# A nanobody against a Bacillota 2'-5' RNA ligase superfamily protein

The target is a 2'-5' RNA ligase superfamily protein from Bacillota: MRKDICAIWILDESTNQKLNEVRGALDVFGIEHGPIYGHITFANLIDIDVDEVLPYTRKFAQGKKSFDINCSALSLLSANCIACIPSVSRKLLRYYEEYHKEFDSYCNMWTRADLELWLPHISLYGSETEDMGAIIREMTDRFHQFKGKVVRLELSIVNENDFEIIYSYDLE

The starting nanobody, numbered sequentially rather than by an antibody scheme: QLQLVESGGGLVQAGGSLRLSCTASGSFYNAGWFRQGPGKEREFVAVITDDGGSKYYVDSVKGRFTISRDNAKNTLYLQMNSLKSEDTAVYYCAANKMYDWIRQYWGKGTRVTVSS

Modelled complex:
């Protein structure tokens, strides 16, 4: 079965709590929001065979340990997404490069390694209609850099309106 | 659904030039040209941002190829100068929509053959 698939690092509860405090800025604008699904995408694979990607991802994940990240900045991405930008640690970069040894030709232009355009980020809020400049200004009043932690890997099928988790691995 | 149609491919002598076009069925965000040579995986050639302010090229085409876009016509271009036999490939247009950061849409490709 051929699908669009994303591979993501999942953040721990403590990290999500700190990010949710920053997202509290949305209350100033009357924007309803739930708790963050804190994650960093490291591959978006387009029209690929699930039966090949899934065992590859299992092998990639085997034995990997949870690891720290530095949540270092906020940024507007493409004028419609506010994201927290982690510093690119050696481990974050090494795991990204390791995963992309296979199937890189299926990756979208944001995540494929041969383009060197991958910007790891944790999406905080997205909108096509809100004043994102005003929102990010309010978020920066609440943001100070902090240490977070990656604790899980997930692989999900991308459907038109939702994501379906097909593999989850708790990092050791 | 975004439909992309490439044109402008053909046979050209080494050292020659070609201009590829890609017309989209609607507006698009970032876009690029990719190519697949015989027996090779698809590789990126050039990518351009939605405002046209940033352009990225694979090292092998820097200085020879120029990517550009005309957003009023929903059209992406690739000017290929100083062509080499190594540039022989099927060239694909790719783009995403602003709100869909995961999905990438592809054309069916246009063949470029560079003869020595």
């Amino acid at each position: 079965m051929r699908k669009d698939i994303c591979a993501i690092w999942i953040l721990d509860e403590s990290t999500n709590q700190k990010l949710n405090e920053v997202r509290g800025a949305l209350d100033v604008f009357g924007i309803e929001h739930g708790p963050i699904y804190g994650h960093i995408t490291f591959a978006n694979l387009i029209d690929i065979d699930v039966d090949e990607v899934l065992p590859y991802t299992r092998k990639f994940a085997q034995g990997k340990k949870s690891f720290d990240i530095n949540c270092s900045a906020l940024s507007l991405l493409s004028a419609n997404c506010i994201a927290c930008i982690p510093s690119v640690s050696r481990k974050l970069l090494r795991y990204y490069e390791e995963y992309h040894k296979e199937f890189d030709s299926y990756c979208n232009m944001w995540t494929r390694a041969d383009l060197e355009l991958w910007l790891p980020h944790i999406s905080l809020y997205g909108s096509e209609t809100e004043d994102m400049g005003a929102i990010i200004r309010e978020m920066t009043d609440r943001f100070h850099q902090f240490k977070g932690k990656v604790v899980r890997l997930e692989l999900s099928i991308v459907n038109e309106n939702d994501f379906e988790i097909i593999y989850s691995y708790d990092l050791e | 659904q975004l439909q992309l149609v490439e044109s402008g491919g053909g046979l050209v002598q080494a050292g020659g030039s070609l201009r590829l076009s890609c017309t989209a069925s609607g507006s698009f965000y970032n876009a690029g040209w990719f190519r697949q040579g015989p027996g090779k995986e698809r590789e990126f050639v050039a990518v351009i941002t939605d405002d046209g302010g940033s352009k990225y090229y694979v090292d092998s085409v820097k200085g020879r190829f120029t990517i550009s876009r005309d957003n009023a016509k929903n059209t992406l271009y690739l000017q290929m100068n100083s062509l080499k036999s190594e540039d022989t490939a099927v060239y694909y247009c790719a783009a995403n929509k602003m709100y869909d950061w995961i999905r990438q849409y592809w054309g069916k490709g246009t063949r470029v053959t560079v003869s020595s």

All structures and binding changes here are computed predictions, and none has been checked by measurement.

## Around the target's Met109 and Trp110

Round 1 gives the binder phenylalanine in place of Tyr29, threonine in place of Lys55, isoleucine in place of Tyr99 and glutamate in place of Gln104. The variant is predicted to bind less well than the starting design, which remains the working design. It cannot be placed reliably on the target, so only the old contacts are informative. Gln104 lies against target Ile46, Asn108 and Met109, where a charge may be costly, and Tyr29 hydrogen-bonds to target Ser78. No single replacement can be blamed.

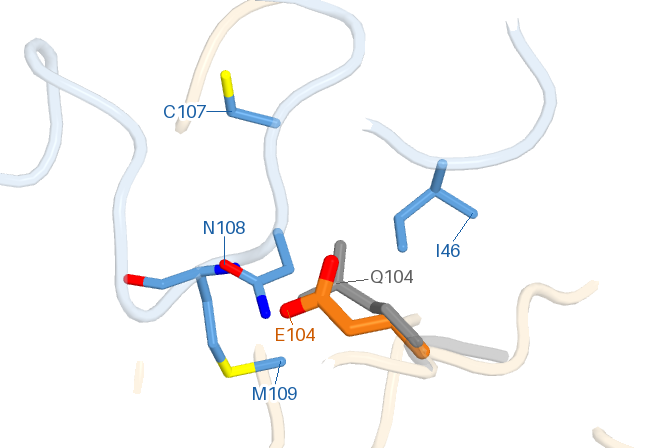
Glutamate in place of Gln104, laid onto the earlier pose beside target Ile46, Asn108 and Met109, with the old side chain gray, the new one orange and the target blue. Dashes in these pictures mark polar contacts in a single prediction; some don't hold up in repeat predictions, and the text doesn't count them.

Round 2 puts phenylalanine in place of Asn30 and proline in place of Ile102. The predicted outcome is a gain, and both are carried forward. Asn30 touches only target Trp110, whereas the ring also covers Met109 and Leu117, a plausible match for this hydrophobic patch. Proline keeps isoleucine's contacts with target Val158 and Phe163, but gives up Asn44 and a backbone hydrogen bond to Asn108. Either replacement could be responsible.

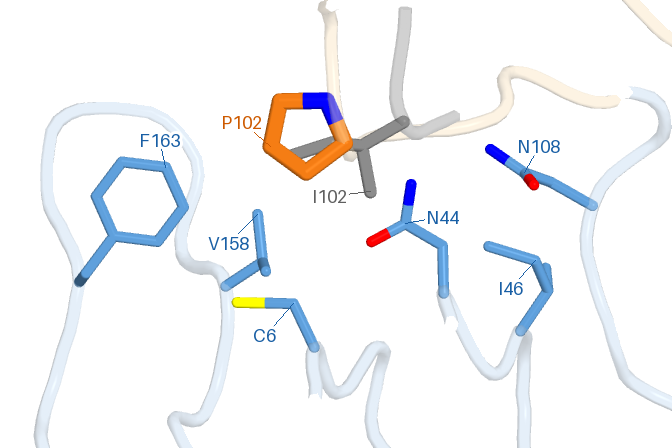
Proline in place of Ile102, near target Asn44, Asn108, Val158 and Phe163.

Round 3 tries arginine in place of Tyr29 and phenylalanine in place of Val47. The pair is modelled as affinity-lowering and is dropped. Arginine adds a hydrogen bond to the backbone of target Ser78. Phe47 trades target Leu115 for Leu117, which the binder's Phe30 no longer reaches, so the two rings may be competing for space.

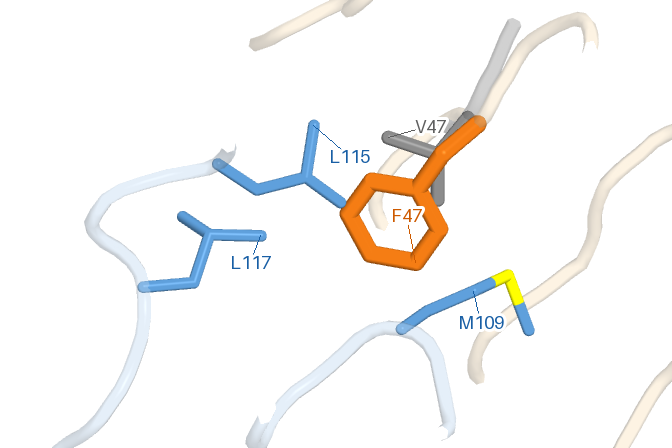
Phenylalanine in place of Val47, beside target Met109, Leu115 and Leu117.

## The surface near target Leu77 and Ser78

Round 4 brings leucine in place of Phe30, arginine in place of Lys97, valine in place of Tyr99 and aspartate in place of Trp101. The variant is predicted to be an improved binder and becomes the working design. Leu30 covers the same patch as phenylalanine. Arg97 forms a salt bridge with target Glu128, where lysine has no lasting partner. Tyr99 by now lies against target Leu77 and His121, and valine touches Leu77 and Trp110 instead. Position 101 only grazes the target either way. The credit cannot be divided.

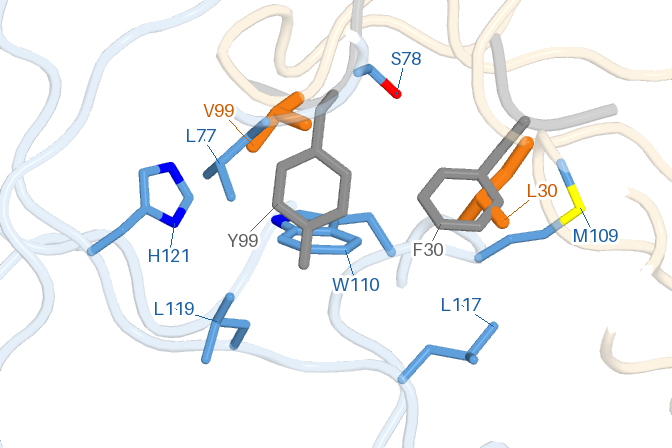
Valine in place of Tyr99 and leucine in place of Phe30, with target Leu77, Met109, Trp110, Leu117 and His121.

Round 5 puts glycine in place of Met98, alone. Against the working design, the computed outcome is a gain, and glycine stays. Methionine's contacts with target Asn80 and Glu128 disappear, but the binder's backbone at 97 and 98 now hydrogen-bonds to target Trp110, and its Asn96 to the backbone of target Met109. Glycine's small size and flexibility probably let the loop settle closer.

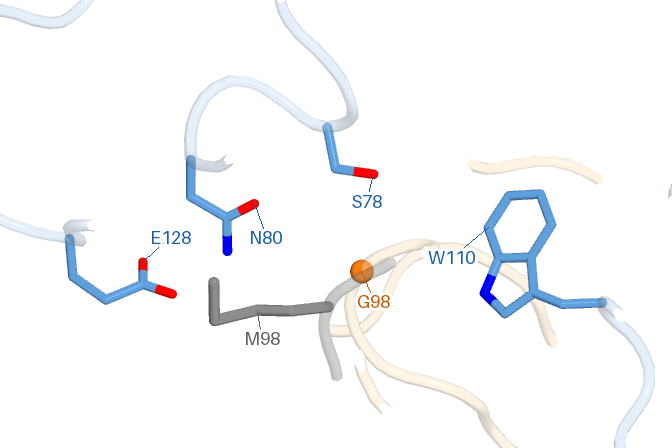
Glycine in place of Met98, with target Ser78, Asn80, Trp110 and Glu128.

## The binder's CDR3, from target Trp110 to Phe163

Round 6 tries glutamine in place of Asn96 and tyrosine in place of Pro102. The variant is predicted to lower affinity and is set aside. Gln96 hydrogen-bonds to the target backbone at Met109 and Trp110 but loses asparagine's packing there. Tyrosine leaves target Asn44 and Phe163 to reach Cys6 and hydrogen-bond to His39. Its bulk may shift the loop, since the binder's Arg97 loses its backbone bond to target Trp110.

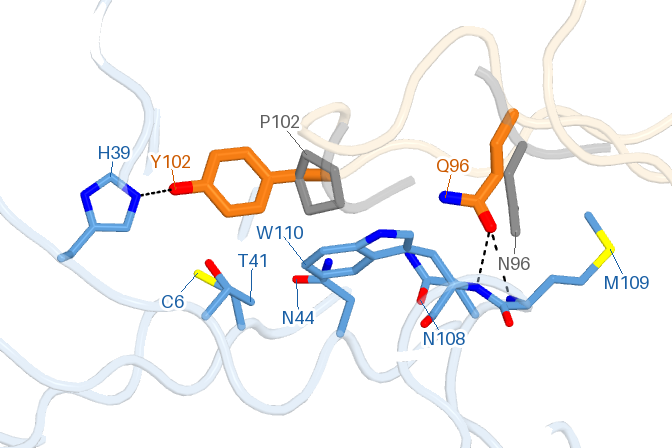
Tyrosine in place of Pro102 and glutamine in place of Asn96, with target Cys6, His39, Asn44, Met109 and Trp110.

Round 7 combines tyrosine in place of Phe28, phenylalanine in place of Tyr29, glutamate in place of Asn96 and isoleucine in place of Val99. It is modelled as a compromised binder and is not kept. Position 28 still has no stable contact, and 29 still rests on target Ser78. Ile99 packs like valine but lacks its backbone bond to that serine. Glu96 lies against target Asn108 and Met109 while the binder's Gln104 lets go of the methionine, so glutamate may be displacing a useful neighbour.

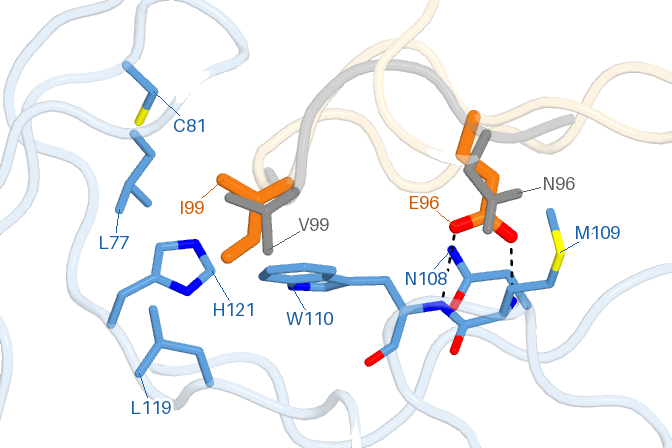
Isoleucine in place of Val99 and glutamate in place of Asn96, with target Leu77, Asn108, Met109, Trp110 and His121.

Round 8 puts isoleucine in place of both Val99 and Pro102. The predicted outcome is a large loss, and neither is retained. Ile99 keeps valine's contacts, while Ile102 exchanges target Phe163 for Cys6 and a backbone bond to Asn108. Further along, the binder's Asn96 parts from target Met109, and its Arg97 loses the bond to target Trp110. Proline's rigid ring may be holding the remodelled loop in shape, though this pair does not isolate it.

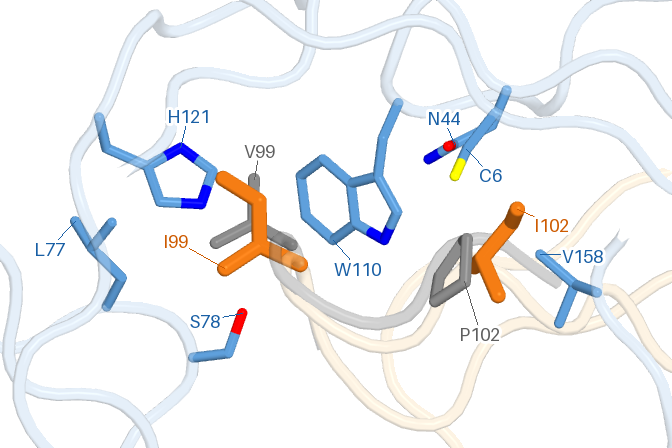
Isoleucine in place of both Pro102 and Val99, with target Cys6, Asn44, Leu77, Trp110 and Val158.

Round 9 tries tryptophan in place of Asp100 and asparagine in place of Pro102. The pair is computed to be strongly affinity-lowering and is discarded. Tryptophan adds target Asn80 to aspartate's contact with Cys81, and Asn102 hydrogen-bonds to target Asn44 but leaves Val158. The binder's Asn96 and Arg97 suffer the same losses as in round 8, again suggesting that loop shape outweighs new local contacts.

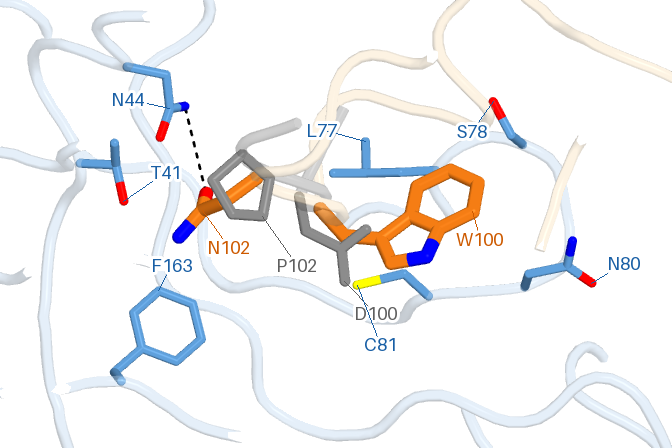
Asparagine in place of Pro102 and tryptophan in place of Asp100, with target Asn44, Asn80, Cys81 and Phe163.

Round 10 brings tyrosine in place of Arg103 and leucine in place of Gln104. The variant is expected to be a weaker binder, so the working design stands. Both old side chains hydrogen-bond to the target's backbone, arginine at Asn159 and Glu160, glutamine at Met109. Tyrosine packs in the same area without those bonds, and leucine retains only target Ile46. Nonpolar contact seems a poor substitute here.

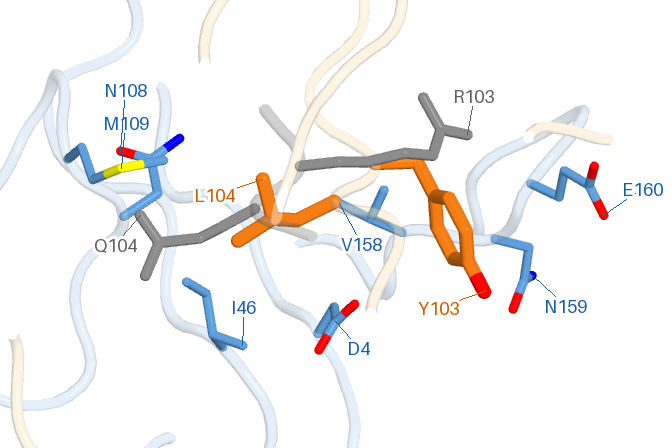
Tyrosine in place of Arg103 and leucine in place of Gln104, with target Ile46, Met109, Asn159 and Glu160.

Round 11 pairs glutamine in place of Asp101 with leucine in place of Gln104. The computed outcome is a large loss, and both are dropped. No dependable binding geometry emerges. Asp101 has little contact to lose, so suspicion falls on removing Gln104's amide, although an effect of position 101 on the loop cannot be excluded.

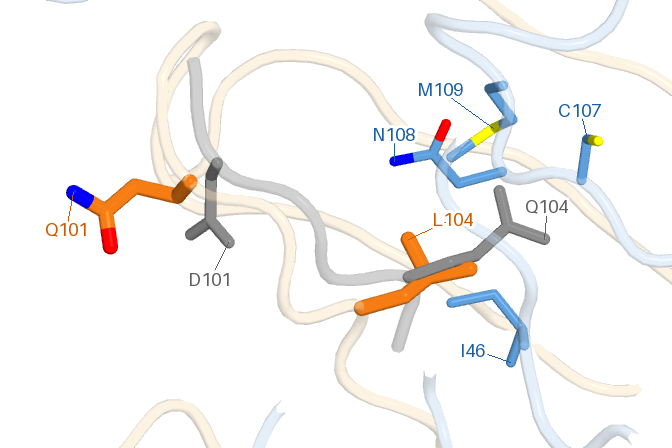
Leucine in place of Gln104 and glutamine in place of Asp101, with target Ile46, Asn108 and Met109.

## The target's Asn108 to Trp110 loop and the interface rim

Round 12 tries tryptophan in place of Ala95 and leucine in place of Asn96. The variant is modelled as affinity-lowering and is not adopted. Trp95, like alanine, only brushes target Met109, so its bulk buys little. Leu96 stays on target Trp110 but loses asparagine's packing and hydrogen bond at Met109. Backbone bonds from binder residues 97 to 99 also go.

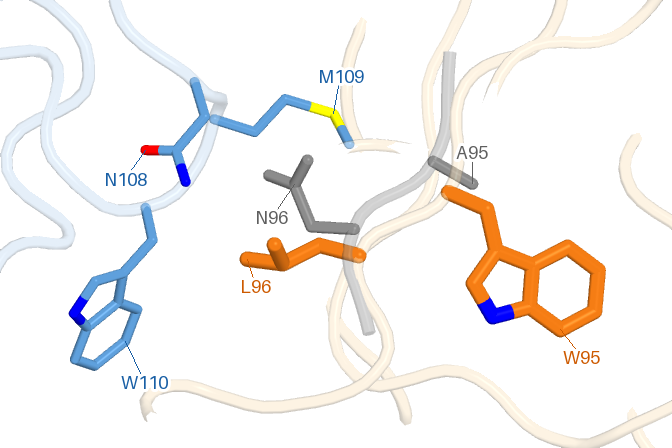
Leucine in place of Asn96 and tryptophan in place of Ala95, beside target Asn108, Met109 and Trp110.

Round 13 puts phenylalanine in place of Tyr29 and leucine in place of Asn96. The variant is predicted to be an improved binder and becomes the working design. Phe29 adds target Trp110 to its contact with Ser78, Leu96 lies against target Asn108 and Trp110, and the binder's Pro102 gains a backbone bond to that asparagine. The backbone bonds lost in round 12 are lost here too, which points to Trp95, or the absence of Phe29, as the difference. Nonpolar cover for target Trp110 may repay them.

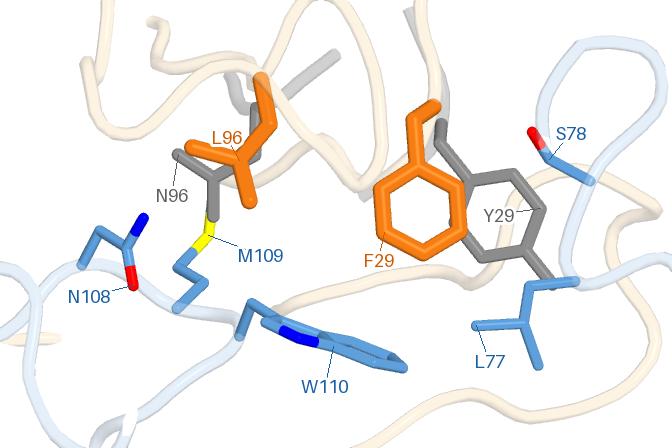
Leucine in place of Asn96 and phenylalanine in place of Tyr29, with target Ser78, Asn108 and Trp110.

Round 14 tries glycine in place of Ser27 and serine in place of Ala31. The predicted outcome is a loss, and neither stays. Before and after, position 27 has no lasting contact and position 31 only skims target Met109. The contacts do not explain this result.

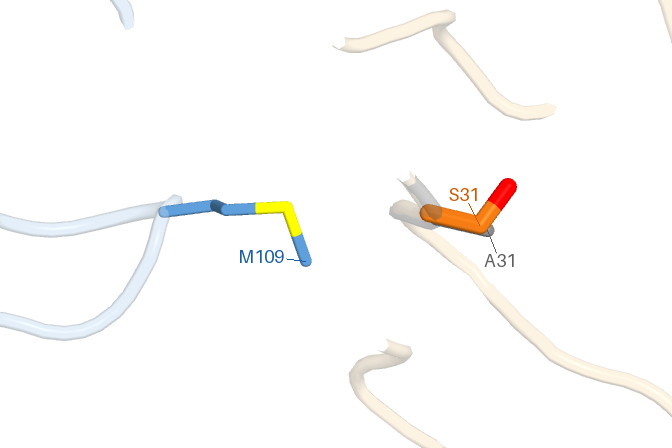
Serine in place of Ala31, beside target Met109.

Round 15 puts threonine in place of Asp101, alone. It is computed to lower affinity, so aspartate remains. Either residue hardly meets target Asn108, but with threonine the binder's Arg103 loses its hydrogen bonds to target Asn159 and Glu160. Aspartate may act indirectly, perhaps by orienting that arginine with its negative charge.

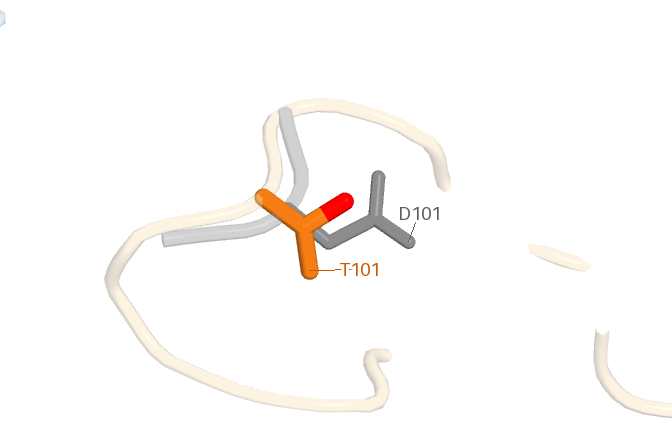
Threonine in place of Asp101, with no target residue near enough to draw.

Round 16 brings threonine in place of Lys55 and asparagine in place of Leu96. The variant is modelled as a poorer binder and is set aside. Position 55 has no steady partner either way. Asn96 hydrogen-bonds to the target backbone at Met109 and Trp110, but the binder's Asp100 and Pro102 lose their respective bonds to target Ser123 and Asn108. The polar residue apparently costs more elsewhere than it recovers locally.

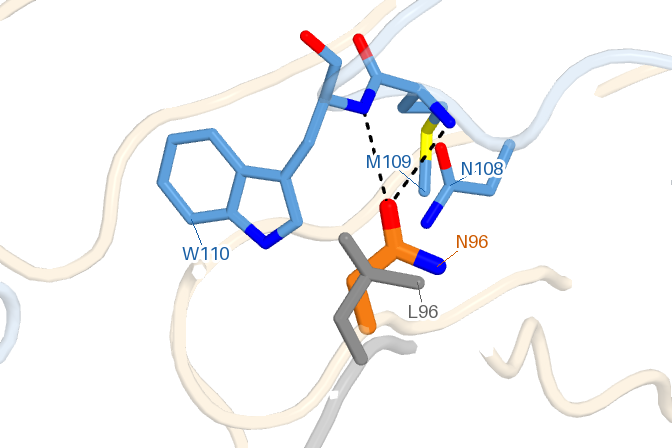
Asparagine in place of Leu96, beside target Asn108, Met109 and Trp110.

Round 17 tests alanine in place of Asp50. The predicted outcome is a wash, and the working design keeps aspartate. Asp50 only grazes target Ser78 and alanine makes no stable contact, so this side chain seems to contribute little.

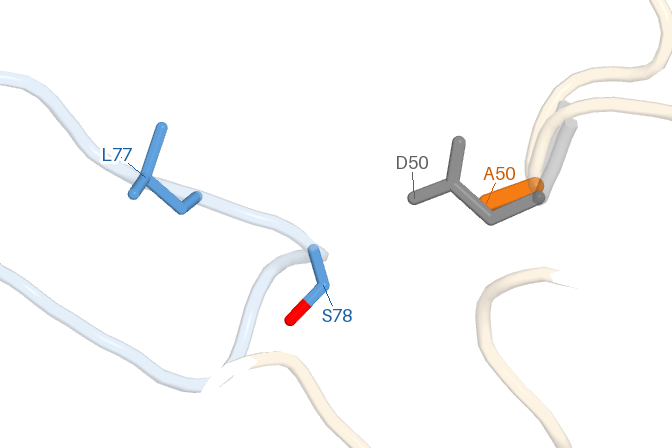
Alanine in place of Asp50, near target Leu77 and Ser78.

Round 18 combines alanine in place of Asp50 with asparagine in place of Leu96. The pair is predicted to be affinity-lowering and is dropped. Asn96 regains its bond to the backbone of target Met109, but the binder's Phe29, Val47 and Asp100 part from target Trp110, Leu117 and Ser123 respectively. Since Ala50 alone makes little difference, the loss most likely belongs to position 96.

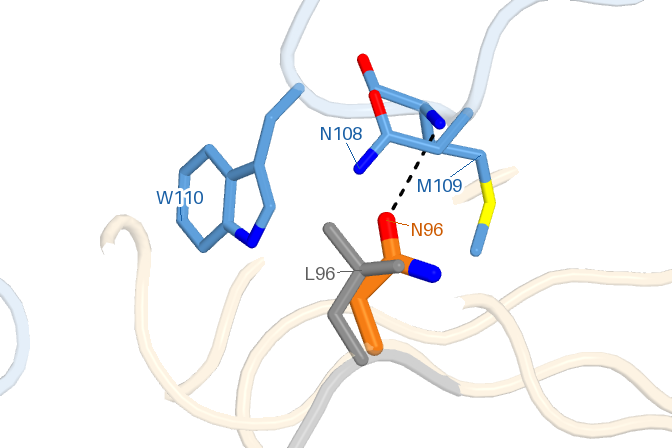
Asparagine in place of Leu96, with target Asn108, Met109 and Trp110.

## The whole interface

The best design is that of round 13, which also carries the surviving replacements from rounds 2, 4 and 5. Its interface is modelled with confidence, and it is predicted to bind far better than the start.

Its sequence: QLQLVESGGGLVQAGGSLRLSCTASGSFFLAGWFRQGPGKEREFVAVITDDGGSKYYVDSVKGRFTISRDNAKNTLYLQMNSLKSEDTAVYYCAALRGVDDPRQYWGKGTRVTVSS

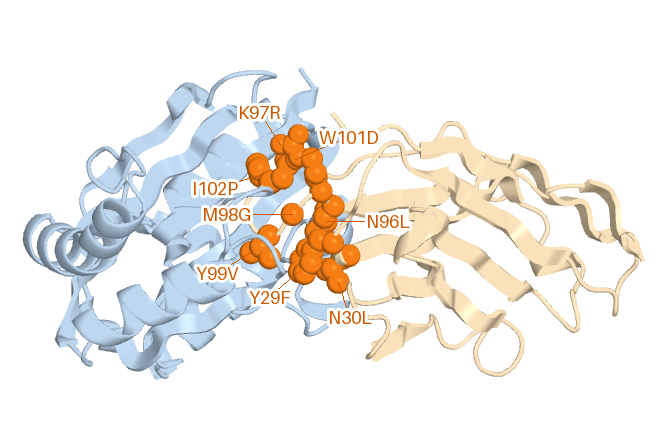
The final complex, with the target pale blue, the binder pale orange and side chains that differ from the start as orange spheres.

The predictions favor hydrophobic cover for the target's Met109, Trp110, Leu115 and Leu117. The binder's Phe29, Leu30, Leu96 and Val99 gather around the tryptophan, with Val99 also reaching target Leu77 and His121. Framework residues Phe34, Phe44 and Val47 extend that surface over the methionine and the leucines.

In the binder's CDR3, they favor glycine at 98 and proline at 102, the latter against target Asn44, Val158 and Phe163, probably for loop shape as much as for contact. Polar side chains suit the positions with hydrogen-bonding partners: Asp100 with target Ser123, Arg103 with the target backbone at Asn159 and Glu160, and Gln104 with the target backbone at Met109. Aspartate is preferred to threonine at 101 despite scarcely touching the target.

They weigh against replacing the binder's Pro102 or Gln104, adding bulk at 47 or 95, and returning to asparagine at 96 once Phe29 is present, though these warnings rest on combined replacements. An added hydrogen bond is not enough for a predicted gain if the rest of the loop loses its fit.